Student: An aspartate lies among the strands of our target, a YxeA family protein from Bacillales, right under a nanobody's binding loops.

The target sequence is: MKKKIGWIIATSTALIAAAPLYYFITLSLYEPSEDLYHFPVPTHAKLVGDNEHGHQYDWSRASEENGIPYGFEMVLKANGWEKGEREGASVYYTKGDHTIDLMSTSKHLDILRVDR

The starting nanobody is: EVQLVESGGGLVQPGGSLRLSCAASGFTSSDYKMSWVRQAPGKGLEWVATINLWNDYTDYVDSVKGRFTISRDNAKKSLYLQMNSLRAEDTAVYYCAKREVIGTGVIVAYRGQGTLVTVSS

Computed backbone of the complex, before any changes:
Amino acid sequence: MKKKIGWIIATSTALIAAAPLYYFITLSLYEPSEDLYHFPVPTHAKLVGDNEHGHQYDWSRASEENGIPYGFEMVLKANGWEKGEREGASVYYTKGDHTIDLMSTSKHLDILRVDR
Amino acid sequence: EVQLVESGGGLVQPGGSLRLSCAASGFTSSDYKMSWVRQAPGKGLEWVATINLWNDYTDYVDSVKGRFTISRDNAKKSLYLQMNSLRAEDTAVYYCAKREVIGTGVIVAYRGQGTLVTVSS
């Protein structure tokens, strides 16, 4: 009885402690881009294009079918980006007066400014 | 002001083809994509296809992949939708659209009056 209760408490405590660790590790995988209104960008994404509309990246975790990983969505929300409408591979994110068109396709990520 | 005028709709038998056109004006250098959307009778708007104006990437709703082709002609400031192997469920008013941010950060899709496509035997 006491050993089973001890394992339940230890397991529950470990699960509670794992959430902050996951959160901080996930935050470290992304960094703000000044040219994209401080939109978080995966640190492991390789910049392959930089033009008047935004940035293009090769990124192994980008997917057309599944979109972006949950960790990326969590980082976007944590940095004040609200998830908007999805159109095909595009999901629009807004923060204040800024809008970003986030396009995720197989192994490729476009992060584009929607200027006014 | 952006103005969009759709044309090319009509009545066609199943399996037939139509080519829709959209004459567009008032684009700025910040405009980077155009879309086709449609509204079937009694239903809401459905996104159909998008083309990125700067790299010609195209994307389609699954129900039209392989049958519809979006394209553009920058010299004529025109957007096209080639529709092949048409089905009854493709019956709708078709609109060309663009996204625009207004002062609150909200994306507003502009479209013209639309062009009716009826697919019926």

What meets that aspartate?

Tutor: Numbering each chain sequentially, it is target D101, which hydrogen-bonds to binder Y32 and forms a salt bridge with binder K33. All structures here are modelled, and their binding effects are computed rather than measured.

Student: Binder Y32, in CDR1, also rests against target H53, L112 and V114. How does Y32W change binding?

Tutor: It sharply erodes predicted binding, so tyrosine stays. The mutant cannot be placed reliably on the target. Tryptophan is bulkier and lacks the hydroxyl, and either could matter.

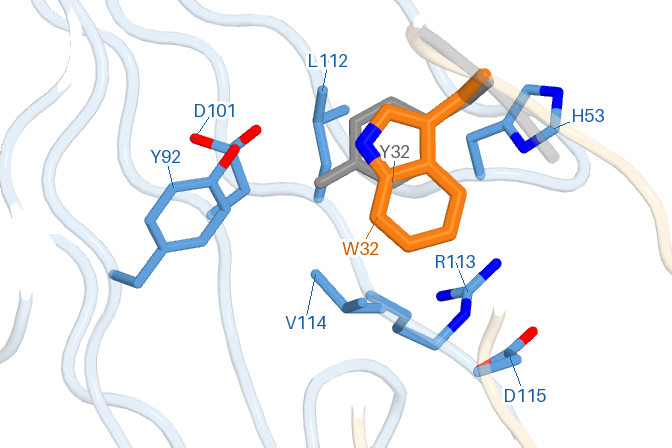
Y32W is laid onto the earlier pose near target H53, D101, L112 and V114, with the old side chain gray, the new one orange and target residues blue. Each close-up shows one of several predicted models, with close polar atoms joined by dashes; only those that persist from model to model count as bonds in the text.

Student: Binder Y57, in CDR2, lies against target T105. What's the likely effect of Y57I?

Tutor: Likely a gain in predicted binding, making this the best design so far. Isoleucine touches target T105 and H108, while binder S29 and N52 gain hydrogen bonds to target H53 and D110, respectively. Removing the large ring may let the loop settle better.

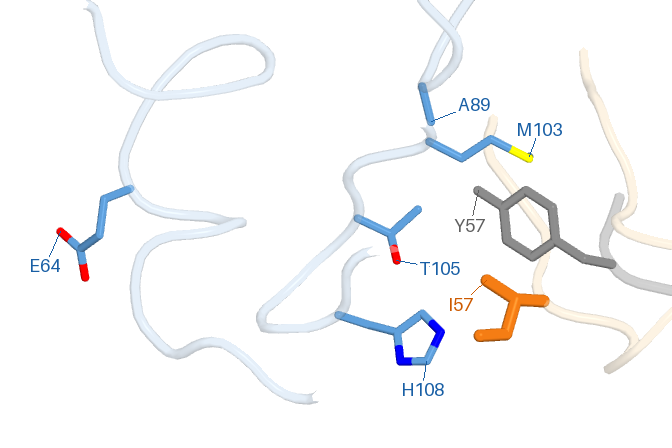
Y57I is shown with target M103, T105 and H108.

Student: Binder T104, in CDR3, contacts target D97. How's binding affected by T104G?

Tutor: Negatively, the prediction says, so threonine stays. Glycine only grazes target D97, and the binder's CDR2 loses contacts with target D110 and H108. Glycine offers less surface and may loosen the loop.

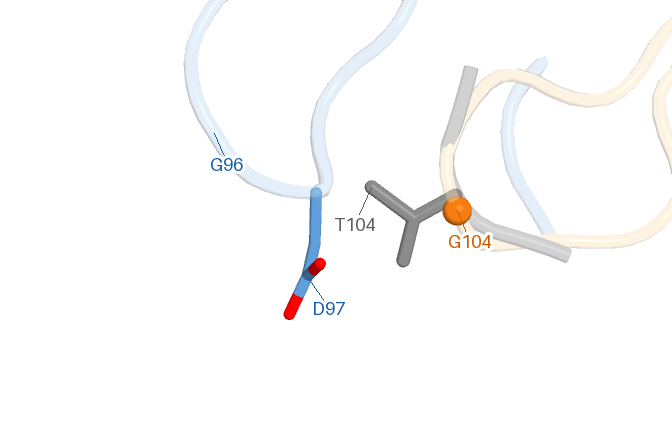
T104G is shown beside target G96 and D97.

Student: Binder I57 touches target T105 and H108. Is binding preserved in the I57R mutant?

Tutor: Preserved and improved in the model, so R57 is carried forward. Arginine keeps only the contact with target H108, and the hydrogen bonds from binder S29 and N52 disappear. The contacts don't explain this gain.

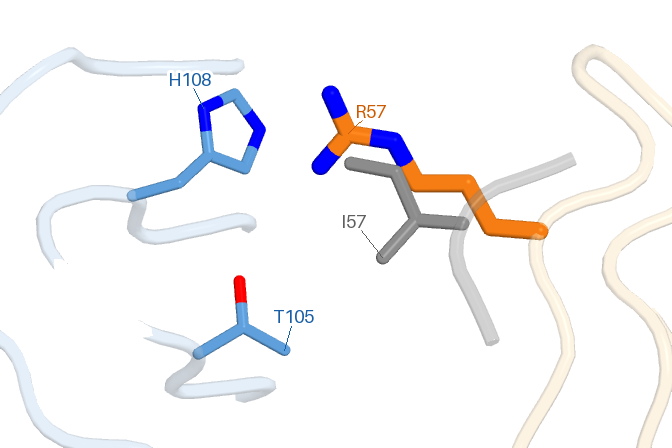
I57R is shown with target T105 and H108.

Student: Binder R99, in CDR3, forms salt bridges with target E85 and E87. Does R99Y represent an improvement?

Tutor: No, a large predicted regression, and the best design so far keeps R99. Tyrosine lies against target E87 and hydrogen-bonds to it, but both salt bridges go. Losing a positive charge beside two glutamates is plausibly costly in this pose.

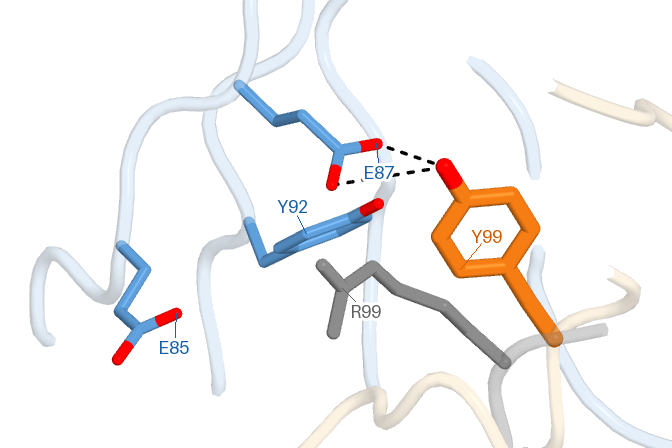
R99Y is shown with target E85, E87 and Y92.

Student: Binder N55, in CDR2, has no consistent partner, while R99 pairs with those glutamates. Does N55V/R99Y improve complementarity?

Tutor: Yes, predicted binding improves, and both changes are kept. Valine nestles against target Q56 and L112, tyrosine again bonds to target E87, and the pose shifts. Binder Y32 gains a hydrogen bond to target Y92 while losing some packing, and binder W54 gains contacts with target N51 and V114. Since R99Y alone fares badly, N55V makes the difference here, perhaps by covering the leucine with a nonpolar side chain. N55V alone is untested.

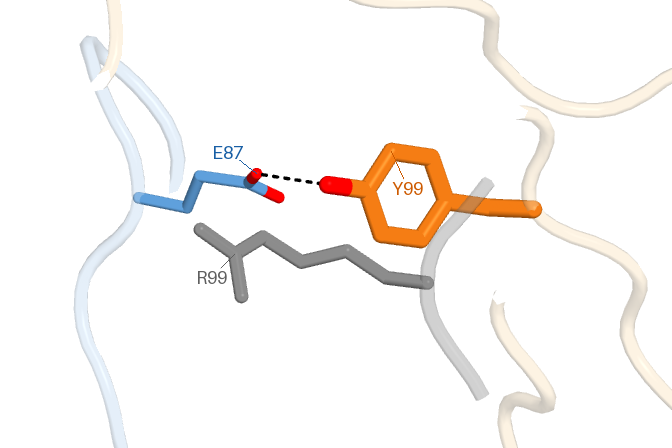
R99Y is shown near target E87, with the old binder laid onto the new pose.

Student: In CDR3, binder V101 touches target V114 and D115, and binder I107 touches target Y92 and V114. How does V101Y/I107W change binding?

Tutor: It erodes modelled binding, so neither is kept. The new tyrosine bonds to the backbone of target D115 and touches R116, while the tryptophan contacts target V114 and bonds to its backbone. The rings may fit less well than compact branched side chains, though I can't separate their effects.

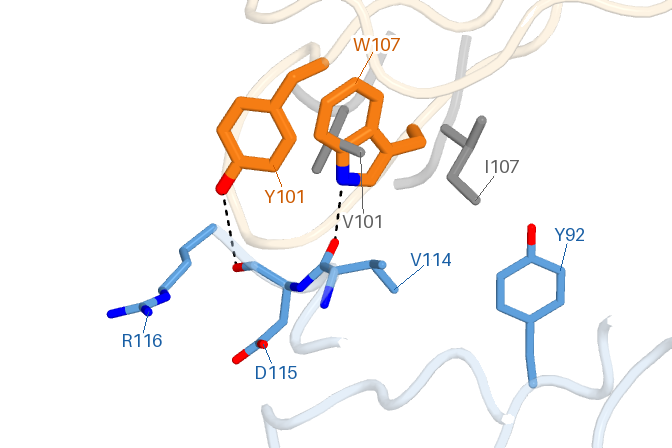
V101Y/I107W is shown with target Y92, V114, D115 and R116.

Student: Binder Y99 leans on target E87 and hydrogen-bonds to it. What's the likely effect of Y99L?

Tutor: A large loss in binding is expected, so tyrosine remains. Leucine still touches target E87 but cannot make that bond, and binder V101 loses target V114 and D115. The glutamate seems to prefer a hydrogen-bond donor.

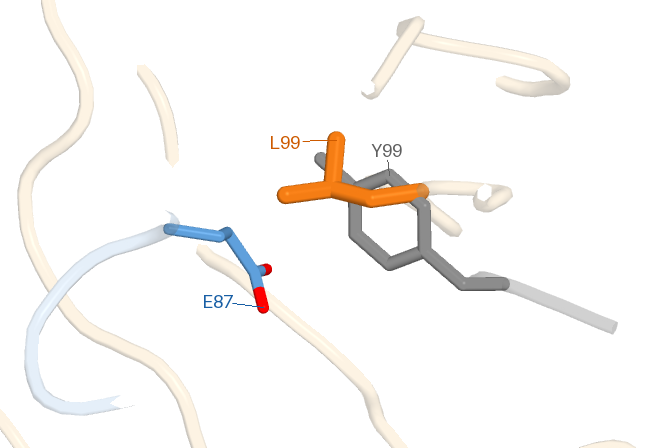
Y99L is shown near target E87, with the old binder laid onto the new pose.

Student: Binder R57 now touches target M103, hydrogen-bonds to target H108 and forms a salt bridge with target D110. How's binding affected by R57H?

Tutor: It isn't, really, by prediction, and arginine stays. Histidine sits against target M103 and T105. That packing may compensate, and the salt bridge appears dispensable.

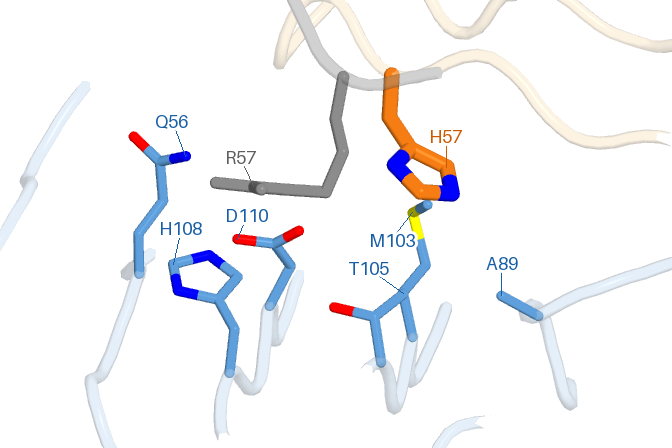
R57H is shown with target M103, T105, H108 and D110.

Student: Binder K33, in CDR1, pairs with target D101 and hydrogen-bonds to target S90 and Y92. Is binding preserved in K33Y?

Tutor: No, it's predicted to be greatly reduced, so lysine stays. Tyrosine gives up that network and bonds to target E87, while binder Y99 loses its own bond there. Lysine's charged tip probably suits this spot because it can serve a carboxylate and neighboring hydroxyls at once.

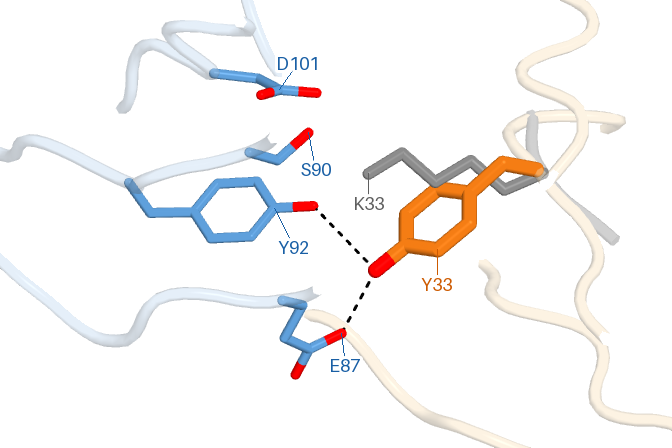
K33Y is shown with target E87, S90, Y92 and D101.

Student: Binder Y32 now hydrogen-bonds to target Y92 and D101. Is Y32I an improvement?

Tutor: No, a large computed regression, and it is dropped. Isoleucine only brushes target D101, L112 and V114. Together with Y32W, this suggests that the position needs tyrosine's particular reach and hydroxyl.

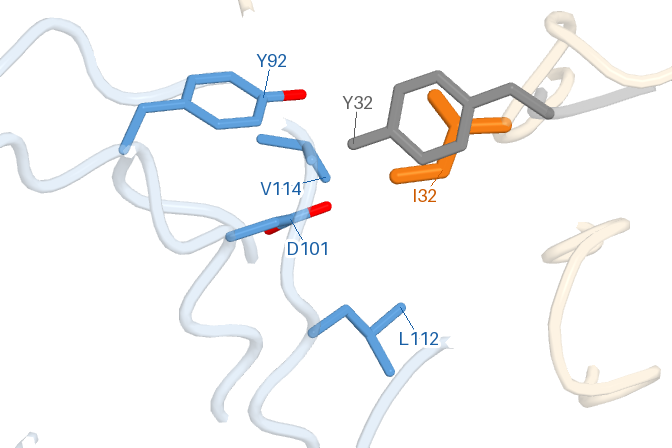
Y32I is shown with target Y92, D101, L112 and V114.

Student: Binder V55 contacts target Q56 and L112, and binder T104 touches target D97 and bonds to target D115. Does V55Y/T104D improve complementarity?

Tutor: No, predicted binding worsens greatly, so neither is kept. Tyrosine retains valine's partners, reaches target N51 and bonds to the backbone of target G54 and H55. Aspartate hardly reaches target D97 and R116. It may be repelled by the nearby acids, or the ring may disturb CDR2, but neither change is tested alone.

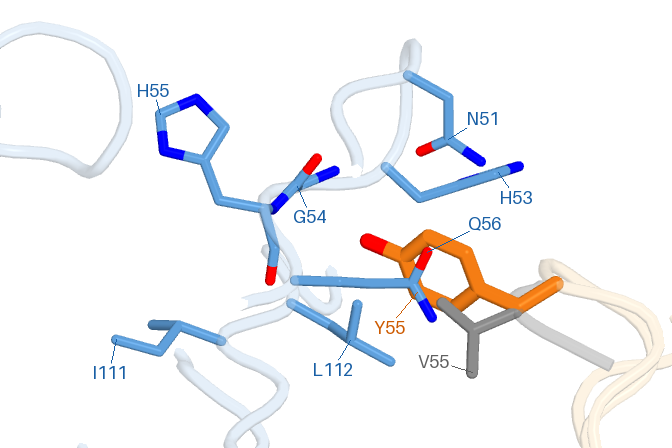
V55Y is shown with target N51, G54, H55, Q56 and L112.

Student: Binder W54, in CDR2, covers target H53, L112 and V114, and its backbone bonds to target N51. How does W54Y change binding?

Tutor: It severely erodes expected binding, so tryptophan stays. Tyrosine keeps those partners except target L112. The larger ring system is probably needed to span this mostly nonpolar patch.

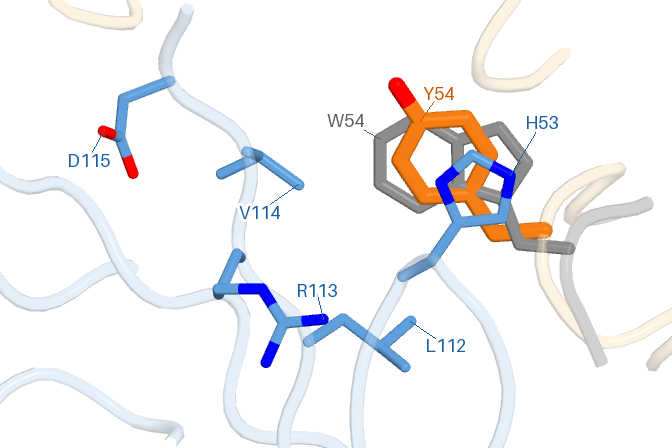
W54Y is shown with target H53, L112 and V114.

Student: Binder V55 meets target Q56 and L112, and binder Y99 bonds to target E87. What's the likely effect of V55N/Y99L?

Tutor: Likely a large loss in computed binding, and both are discarded. No dependable pose emerges, so there are no contacts to interpret. Y99L alone is already very costly, leaving the share of V55N unclear.

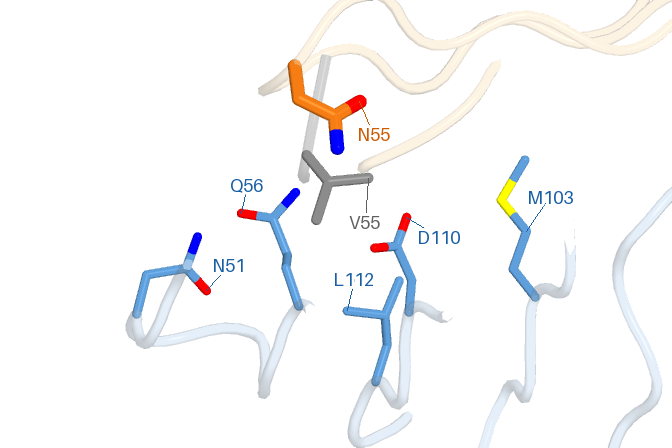
V55N is shown with target N51, Q56 and L112.

Student: Binder G105, in CDR3, bonds backbone to backbone with target V114. How's binding affected by G105F?

Tutor: Hardly at all in the model, and glycine stays. Phenylalanine finds no lasting partner, and the backbone bond goes. A new bond from the backbone of binder Y60 to target E64 may help offset that.

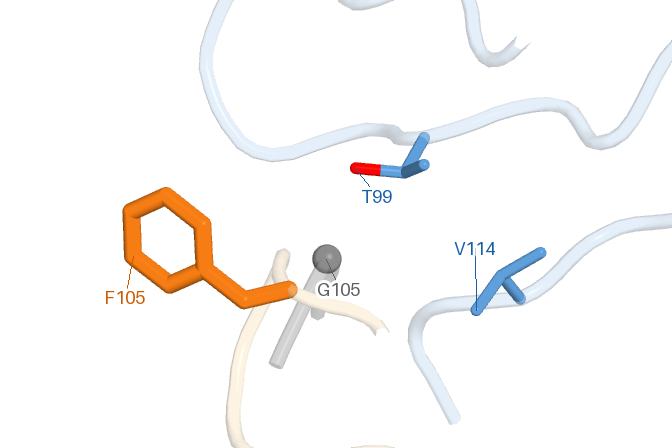
G105F is shown with target T99 and V114.

Student: In CDR2, binder N52 touches target M103. Binder D59 bonds to the backbone of target A89 and sits near the like charge of target E64. Is binding preserved in N52Q/D59F?

Tutor: Yes, essentially preserved by prediction, so the best design so far stands. Glutamine touches target M103 and L112, and phenylalanine covers target A89, M103 and T105. Added packing and relief from repulsion may balance the lost hydrogen bond and the contacts lost by binder W54 and R57.

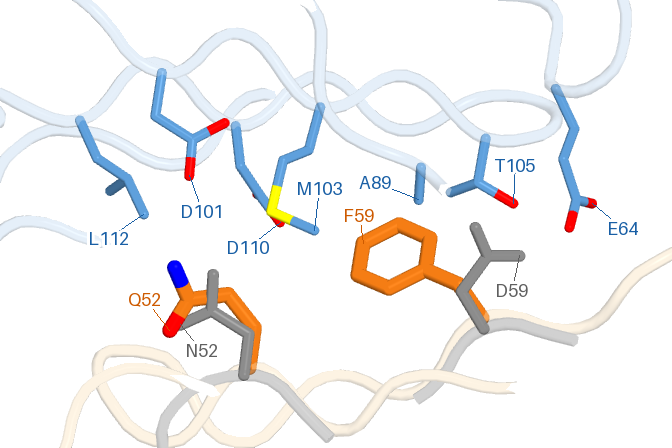
N52Q/D59F is shown with target E64, A89, M103, T105 and L112.

Student: Which design comes out best overall?

Tutor: The N55V/Y57R/R99Y mutant, which is predicted to bind far better than the start and has a confidently modelled interface.

Its sequence is: EVQLVESGGGLVQPGGSLRLSCAASGFTSSDYKMSWVRQAPGKGLEWVATINLWVDRTDYVDSVKGRFTISRDNAKKSLYLQMNSLRAEDTAVYYCAKYEVIGTGVIVAYRGQGTLVTVSS

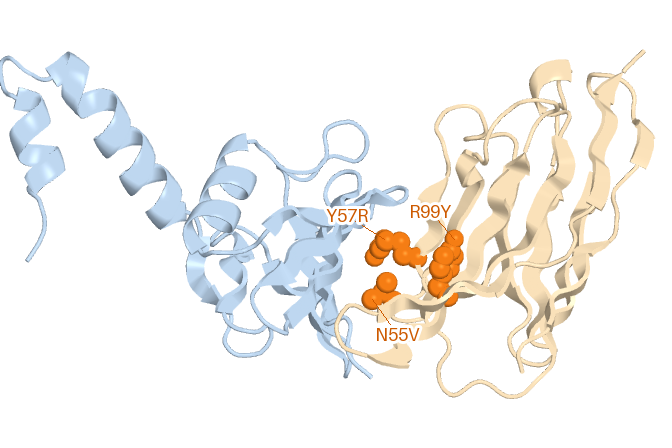
The whole final complex has the target in pale blue, the binder in pale orange and the side chains that differ from the start as orange spheres.

Student: What does this target want from a binder?

Tutor: The predictions favor tyrosine at binder position 32 and lysine at 33, bonding to target D101 and Y92. They favor a broad tryptophan at binder 54 and a compact, nonpolar valine at 55 over the patch around target L112. Binder 99 does best with a hydrogen-bond donor facing target E87, though tyrosine succeeds only alongside V55. At binder 57, arginine and histidine do similarly well.

G105F and N52Q/D59F are tolerated without predicted gain. The predictions discourage replacing binder Y32 or K33, shrinking W54, putting leucine at 99, stripping T104 to glycine, enlarging V101 and I107 together, or combining V55Y with T104D.